# Nanobody variants against a Pontosvirinae Holliday junction resolvase

The target is a Holliday junction resolvase from Pontosvirinae, possibly a single domain of it.

Target sequence: MVDIVTAPVAVYLPRRTKKDKRVPISLSWYRNGHHRELNEVKKFYKELMKPQIDKLPKYIKPEITYVWFSKDKRKGDLGNHTSVHQKFFEDALVELGHVDGDDWRYITDAHQSFGGFDKDNPRVEIHIKETHVRDHQEP

Starting nanobody, numbered sequentially along the chain: EVQLVESGGGLVQPGGSLTLSCAASGFIFRDYVMAWYRQAPGKKRELVAFILPESSTNYMDSVKGRFTISRDNAKNSVYLQMNSLRAEDTAVYYCAAFRFGGDPLSWGQGTLVTVSS

All structures and binding outcomes here are computed predictions, and none comes from an experiment.

Mutant 1. Thr57Val+Tyr59Trp+Leu105Pro alters two CDR2 residues that graze target Pro51 and Glu47, respectively, and a CDR3 leucine resting on target Tyr12. The mutant is predicted to bind better and becomes the current lead. The new residues keep those contacts. Binder Arg45, Leu52 and Gly102 gain contacts with target Asp20, Gln52 and Arg22, while binder Phe100 and Trp107 lose target Leu48 and Asp20. Proline may stiffen CDR3, but no substitution can be credited alone.

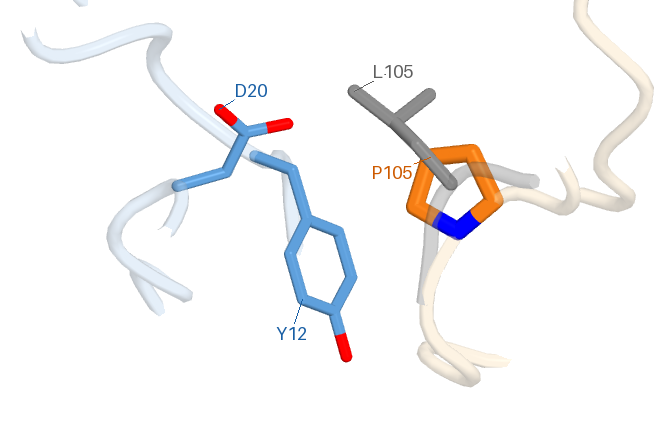
Leu105Pro near target Tyr12 and Asp20, with the old side chain gray, the new one orange and target residues blue. The close-ups each come from a single predicted structure, whose polar contacts are dashed; only those that persist from model to model count as bonds in the text.

Mutant 2. Val57Thr+Asp103Gly changes light contacts, from Val57 to target Pro51 and from CDR3 Asp103 to target Tyr12 and Lys71. It ranks far lower than the current lead, with no reliable model of the complex. The starting design accommodates Thr57, so a loop loosened by glycine is the likelier cause.

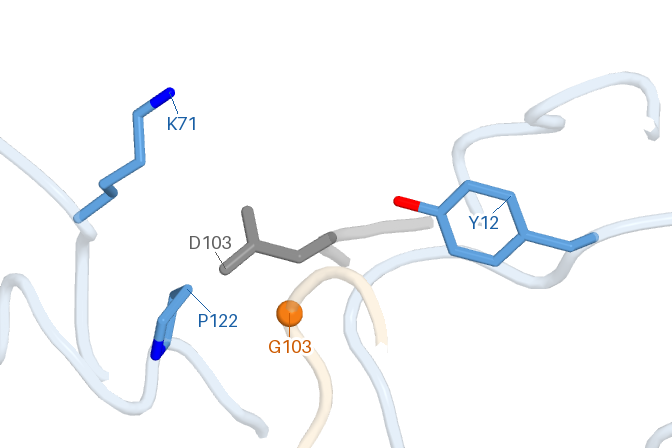
Asp103Gly with target Tyr12, Lys71 and Pro122.

Mutant 3. Phe50Lys+Asn58Val replaces a CDR2 ring lying against target Glu47, Leu48 and Pro51, and an amide hydrogen-bonded to the side chain and backbone of that glutamate. The pair is predicted to weaken binding greatly. The binder's placement becomes uncertain, plausibly because lysine suits the nonpolar patch poorly and valine's side chain cannot hydrogen-bond.

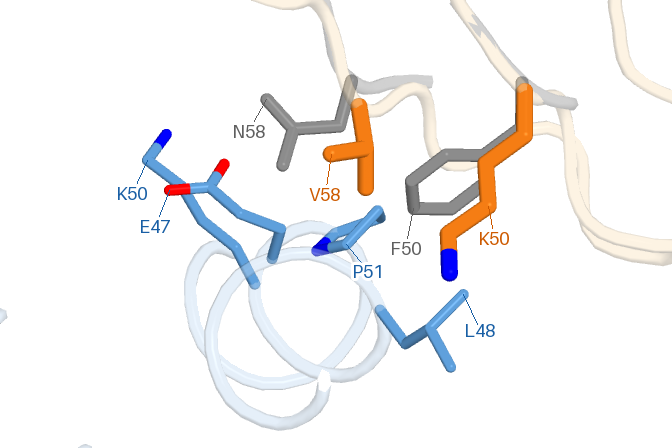
Phe50Lys+Asn58Val overlaid on the current lead's pose, with target Glu47, Leu48, Lys50 and Pro51.

Mutant 4. Phe50Lys+Phe100Ile+Pro105Leu alters the same ring and two CDR3 residues: Phe100, which covers target Thr6, Ala7 and Pro8, and Pro105, on target Tyr12. It underperforms badly in silico. No dependable complex emerges, perhaps because two aromatic packing surfaces go at once.

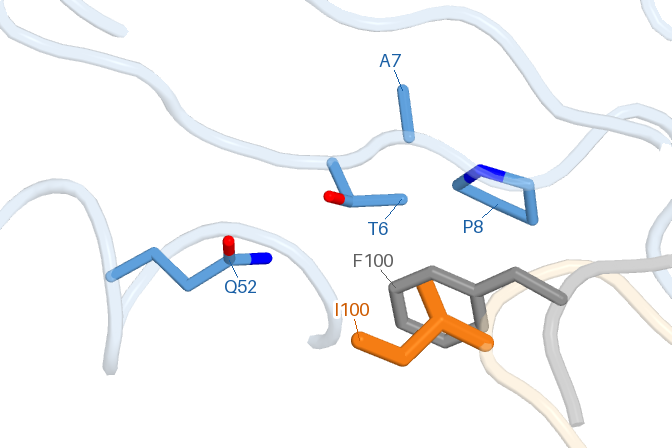
Phe100Ile overlaid on the current lead's pose, with target Thr6, Ala7, Pro8 and Gln52.

Mutant 5. Arg99Asn+Phe100Tyr+Gly102Glu changes three hydrogen-bonding CDR3 residues. Arg99 reaches the backbone of target Asp120, Phe100 pairs backbones with target Val9, and the Gly102 backbone bonds to target Tyr12 and Arg22. This is a much poorer predicted binder. Its contacts are unresolved, though glutamate may crowd a spot where glycine allows a close approach.

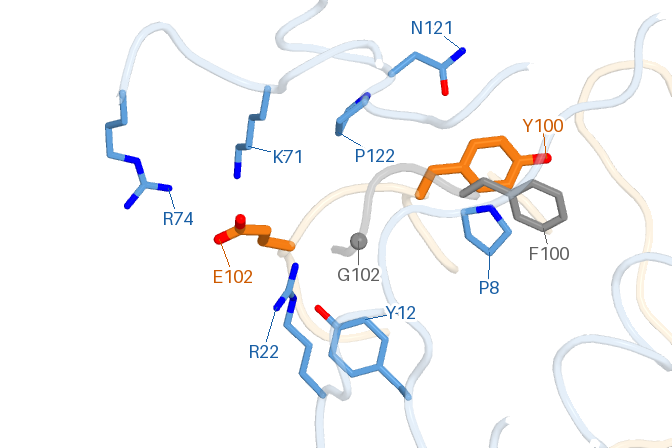
Phe100Tyr+Gly102Glu among target residues including Pro8, Tyr12, Arg22 and Lys71.

Mutant 6. Phe50Lys+Val57Met+Pro104Leu replaces two residues touching the target helix at Pro51, and a CDR3 proline set against target Tyr12. It ranks far lower and cannot be placed with confidence. Either a charge in the nonpolar patch or a more flexible CDR3 could be responsible.

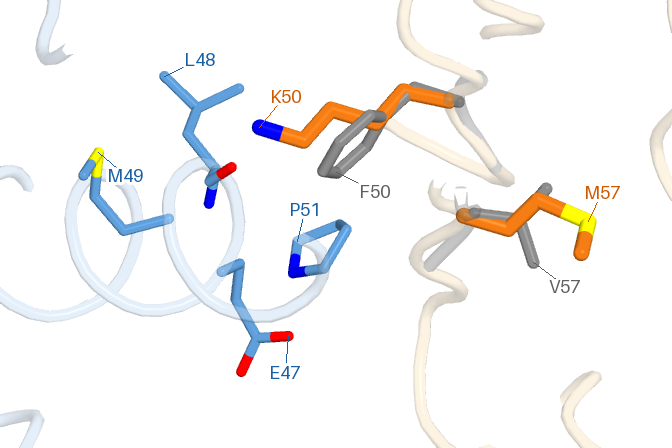
Phe50Lys+Val57Met overlaid on the current lead's pose, with target Glu47, Leu48, Met49 and Pro51.

Mutant 7. Asp103Ser+Pro104Thr puts small hydroxyl side chains at two positions that touch target Tyr12. The mutant is predicted to bind much worse, and its orientation is unclear. Losing the proline ring may cost packing, while losing the acid may remove an attraction to target Lys71.

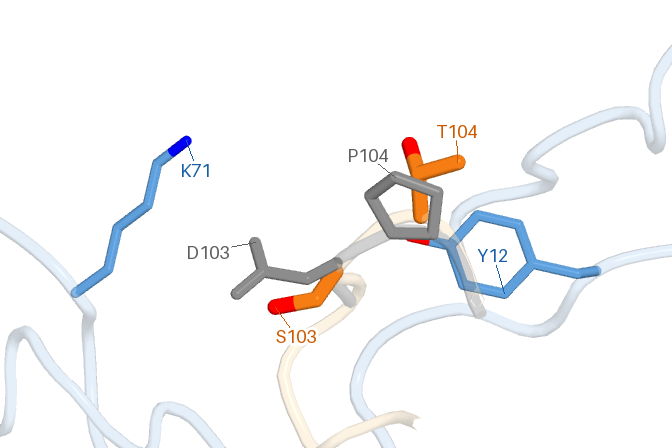
Asp103Ser+Pro104Thr beside target Tyr12 and Lys71.

Mutant 8. Phe50Tyr+Trp59Lys+Phe100Trp enlarges the rings on target Leu48 and Pro8 and replaces a tryptophan that brushes target Glu47. In silico it underperforms by a wide margin. There is no trustworthy structure, but the phenylalanine sites may have little spare room.

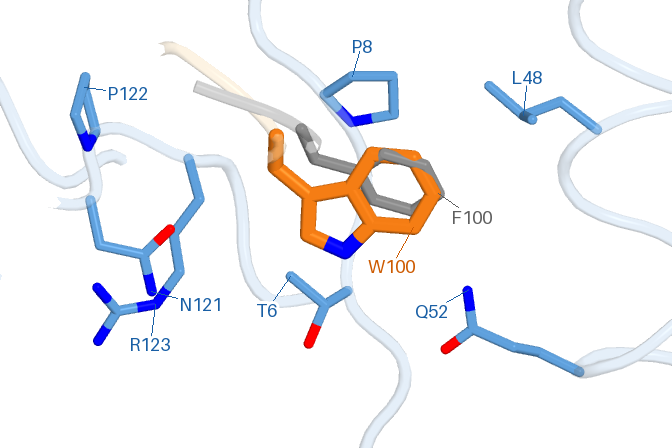
Phe100Trp among target residues including Thr6, Pro8, Leu48 and Pro122.

Mutant 9. Phe50His+Trp59Arg+Asp103Tyr changes two aromatics touching target Glu47 and the acid near target Lys71. A far poorer predicted binder results, with no settled binding mode. Histidine may be too polar to stand in for phenylalanine, although the other substitutions could matter as much.

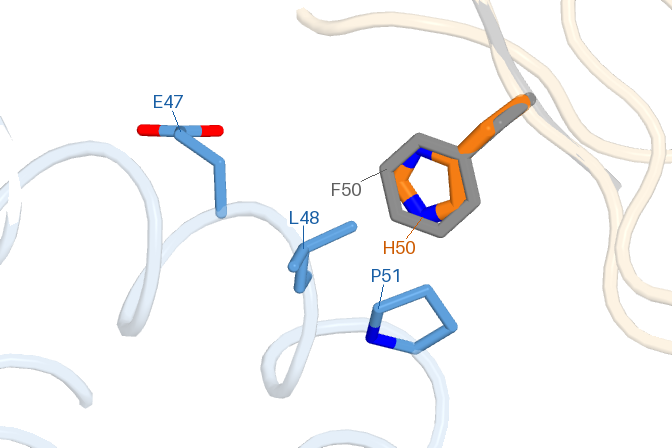
Phe50His overlaid on the current lead's pose, with target Glu47, Leu48 and Pro51.

Mutant 10. Ser56Gly+Asp103Ser removes a CDR2 side chain resting on target Pro51 and the charge near target Lys71. It ranks much lower. Gly56 makes no lasting contact, and Ser103 only skims target Tyr12. Binder Phe100 regains target Leu48, but CDR3 loses its backbone hydrogen bonds to target Val9 and Arg22, suggesting a less well seated loop.

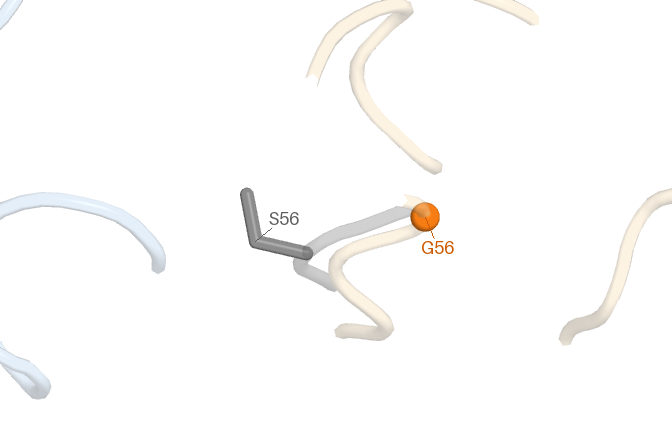
Ser56Gly, with the current lead overlaid on the mutant's pose and no target residue near enough to draw.

Mutant 11. Val57Lys+Phe100Trp affects a glancing contact with target Pro51 and the ring covering target Thr6 to Pro8. Together they are predicted to weaken binding sharply, leaving no reliable complex. The indole may be too bulky, or the lysine may be repelled by target Lys50 and Lys55.

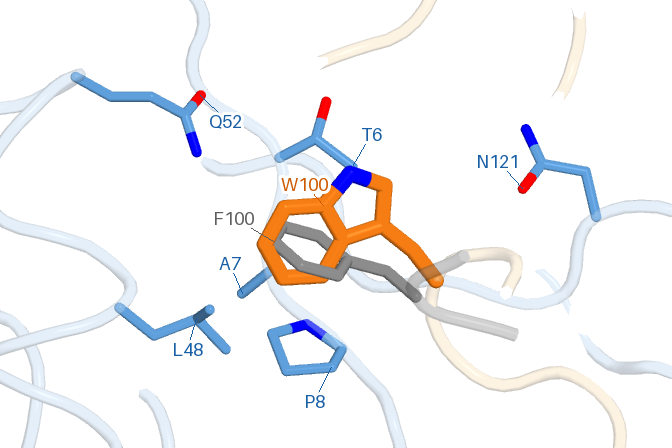
Phe100Trp with target Thr6, Ala7, Pro8, Leu48, Gln52 and Asn121.

Mutant 12. Phe50Ala+Pro105Val replaces the rings lying on target Leu48 and Tyr12, respectively. The mutant is predicted to bind far worse. Its contacts cannot be assigned, but alanine probably leaves much of the helix patch uncovered.

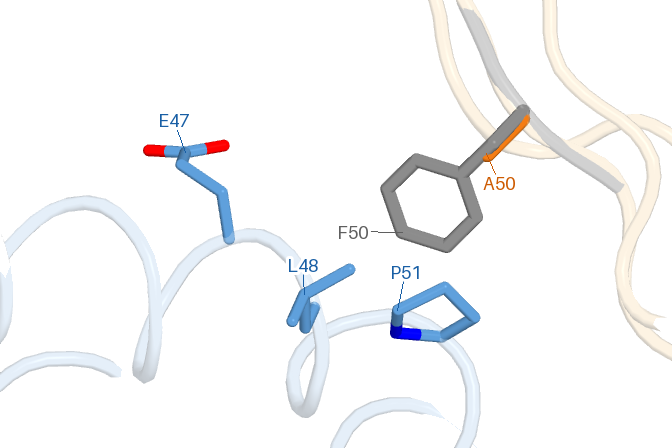
Phe50Ala overlaid on the current lead's pose, with target Glu47, Leu48 and Pro51.

Mutant 13. Phe29Ser+Val57Thr+Asn58Asp changes a CDR1 residue with no stable target contact, the valine by target Pro51 and the amide bonded to target Glu47. It ranks lower. Ser29 and Thr57 behave like their predecessors, whereas Asp58 holds none of the asparagine's contacts. Repulsion from target Glu47 is a plausible contributor.

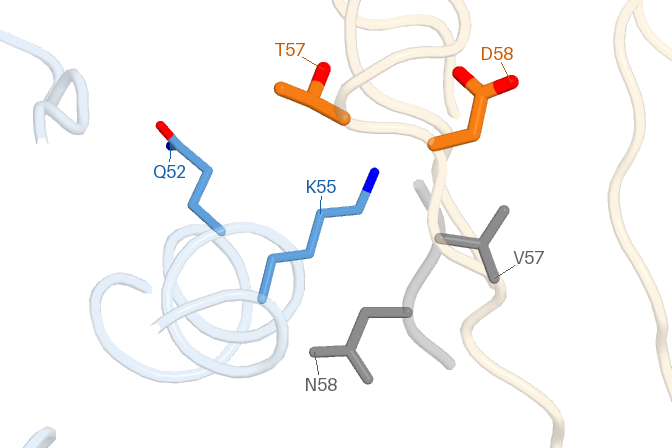
Asn58Asp+Val57Thr near target Gln52 and Lys55, with the current lead overlaid on the mutant's pose.

Mutant 14. Phe50Tyr+Leu52Thr changes two CDR2 residues that together cover target Glu47, Leu48, Pro51 and Gln52. It underperforms heavily in silico and has no well-defined placement. Hydroxyl groups may be costly to bury against this helix.

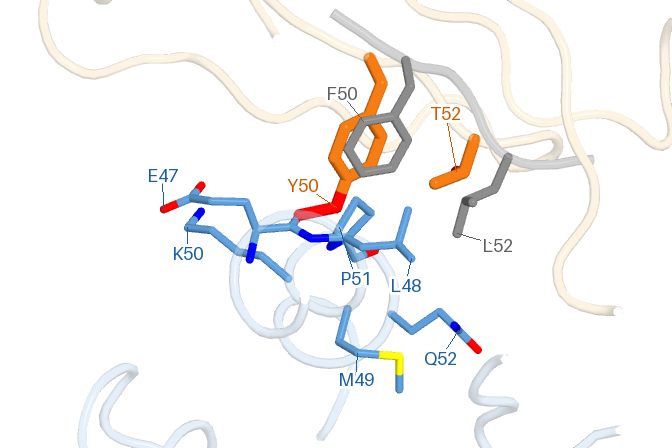
Phe50Tyr+Leu52Thr along target Glu47 to Gln52.

Mutant 15. Phe50Asn+Ser56Phe+Pro105Phe replaces two residues packed against target Pro51 and one against target Tyr12. This is a much poorer predicted binder, with an uncertain structure. Rings added elsewhere apparently do not make up for what is removed.

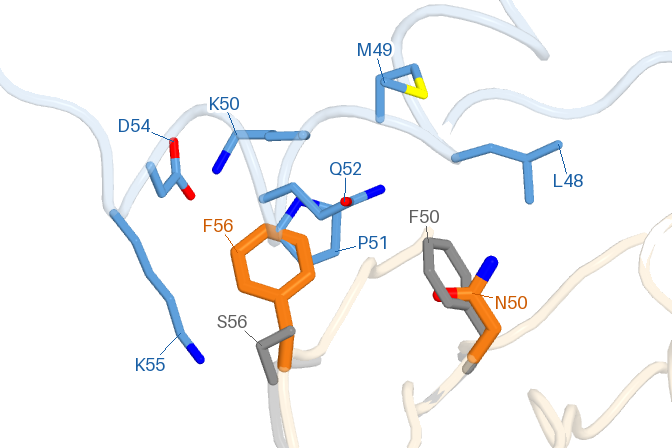
Ser56Phe+Phe50Asn overlaid on the current lead's pose, with target residues including Leu48, Pro51 and Lys55.

Mutant 16. Glu54Asp+Trp59Tyr shortens a CDR2 acid that lightly touches target Gln52 and Lys55, and restores tyrosine where tryptophan brushes target Glu47. The mutant outperforms the current lead in silico and replaces it. Asp54 forms a salt bridge with target Lys55, Tyr59 makes no consistent contact, and binder Asn58 loses its packing against target Lys50. The shorter acid may hold its charge in a better position, though the two substitutions are not tested separately.

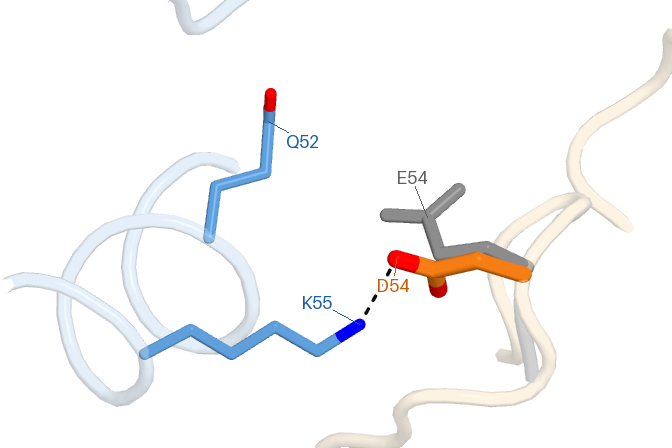
Glu54Asp beside target Gln52 and Lys55.

Mutant 17. Leu52Thr+Gly102Ser alters the leucine on target Pro51 and Gln52 and the glycine bonded to target Tyr12 and Arg22. It ranks far lower than the current lead and gives no dependable complex. Threonine may cover less of the helix, and serine may obstruct the backbone's approach.

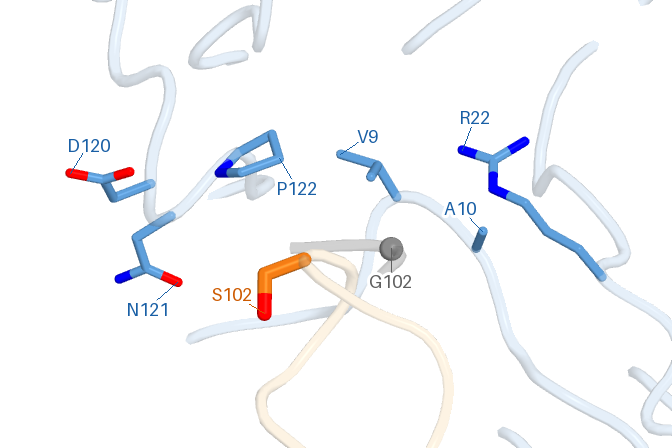
Gly102Ser among target residues including Val9, Ala10, Arg22 and Asp120.

Mutant 18. Arg99Leu+Phe100Asp replaces the hydrogen-bond partner of target Asp120 and the ring over target Thr6 to Pro8. It is predicted to bind much worse. The interface is unresolved, but an acid seems ill suited to that largely nonpolar stretch, and leucine lacks arginine's side-chain donors.

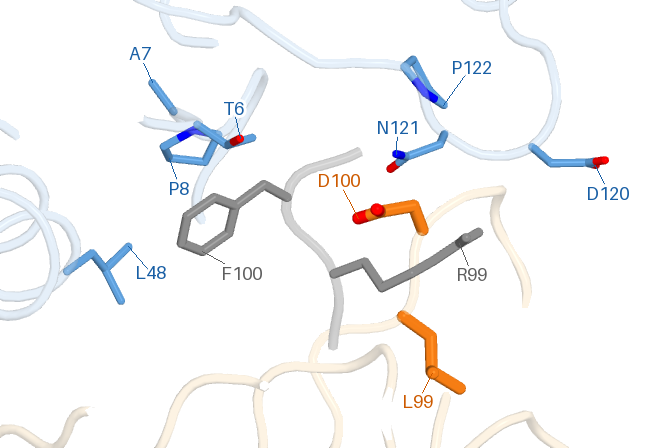
Phe100Asp+Arg99Leu overlaid on the current lead's pose, with target residues including Thr6, Ala7, Pro8 and Asp120.

The best design overall is mutant 16, which ranks far higher than the starting nanobody and differs from it by Glu54Asp+Thr57Val+Leu105Pro.

Final sequence: EVQLVESGGGLVQPGGSLTLSCAASGFIFRDYVMAWYRQAPGKKRELVAFILPDSSVNYMDSVKGRFTISRDNAKNSVYLQMNSLRAEDTAVYYCAAFRFGGDPPSWGQGTLVTVSS

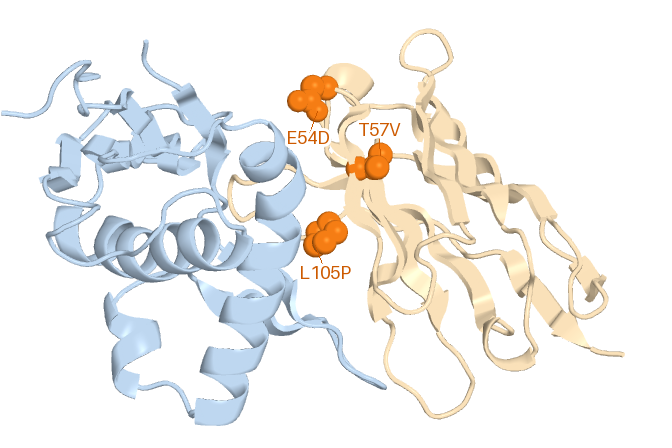
The final complex, with the target pale blue, the binder pale orange and side chains that differ from the start as orange spheres.

In CDR2, the predictions favor nonpolar cover for the target helix: Phe50 over target Glu47, Leu48 and Pro51, and Leu52 over target Pro51 and Gln52. Around these they favor a neutral amide at 58 to hydrogen-bond with target Glu47, and a short acid at 54 to pair with target Lys55.

In CDR3, they favor Phe100 along target Thr6 to Val9, glycine at 102 for backbone hydrogen bonds, and prolines at 104 and 105 against target Tyr12. In the final model, binder Arg99 bonds to the backbone of target Asp120, and binder Asp103 forms a salt bridge with target Lys71. Framework Lys44, Arg45 and Leu47 meet target Glu40, Asp20 and Phe44, respectively, but are never varied.

The predictions argue against polar, smaller or larger replacements for binder Phe50 and Phe100, an acid at 58, a side chain at 102, and loss of the acid at 103. Every mutant combines substitutions, so these preferences are inferred from patterns across the series.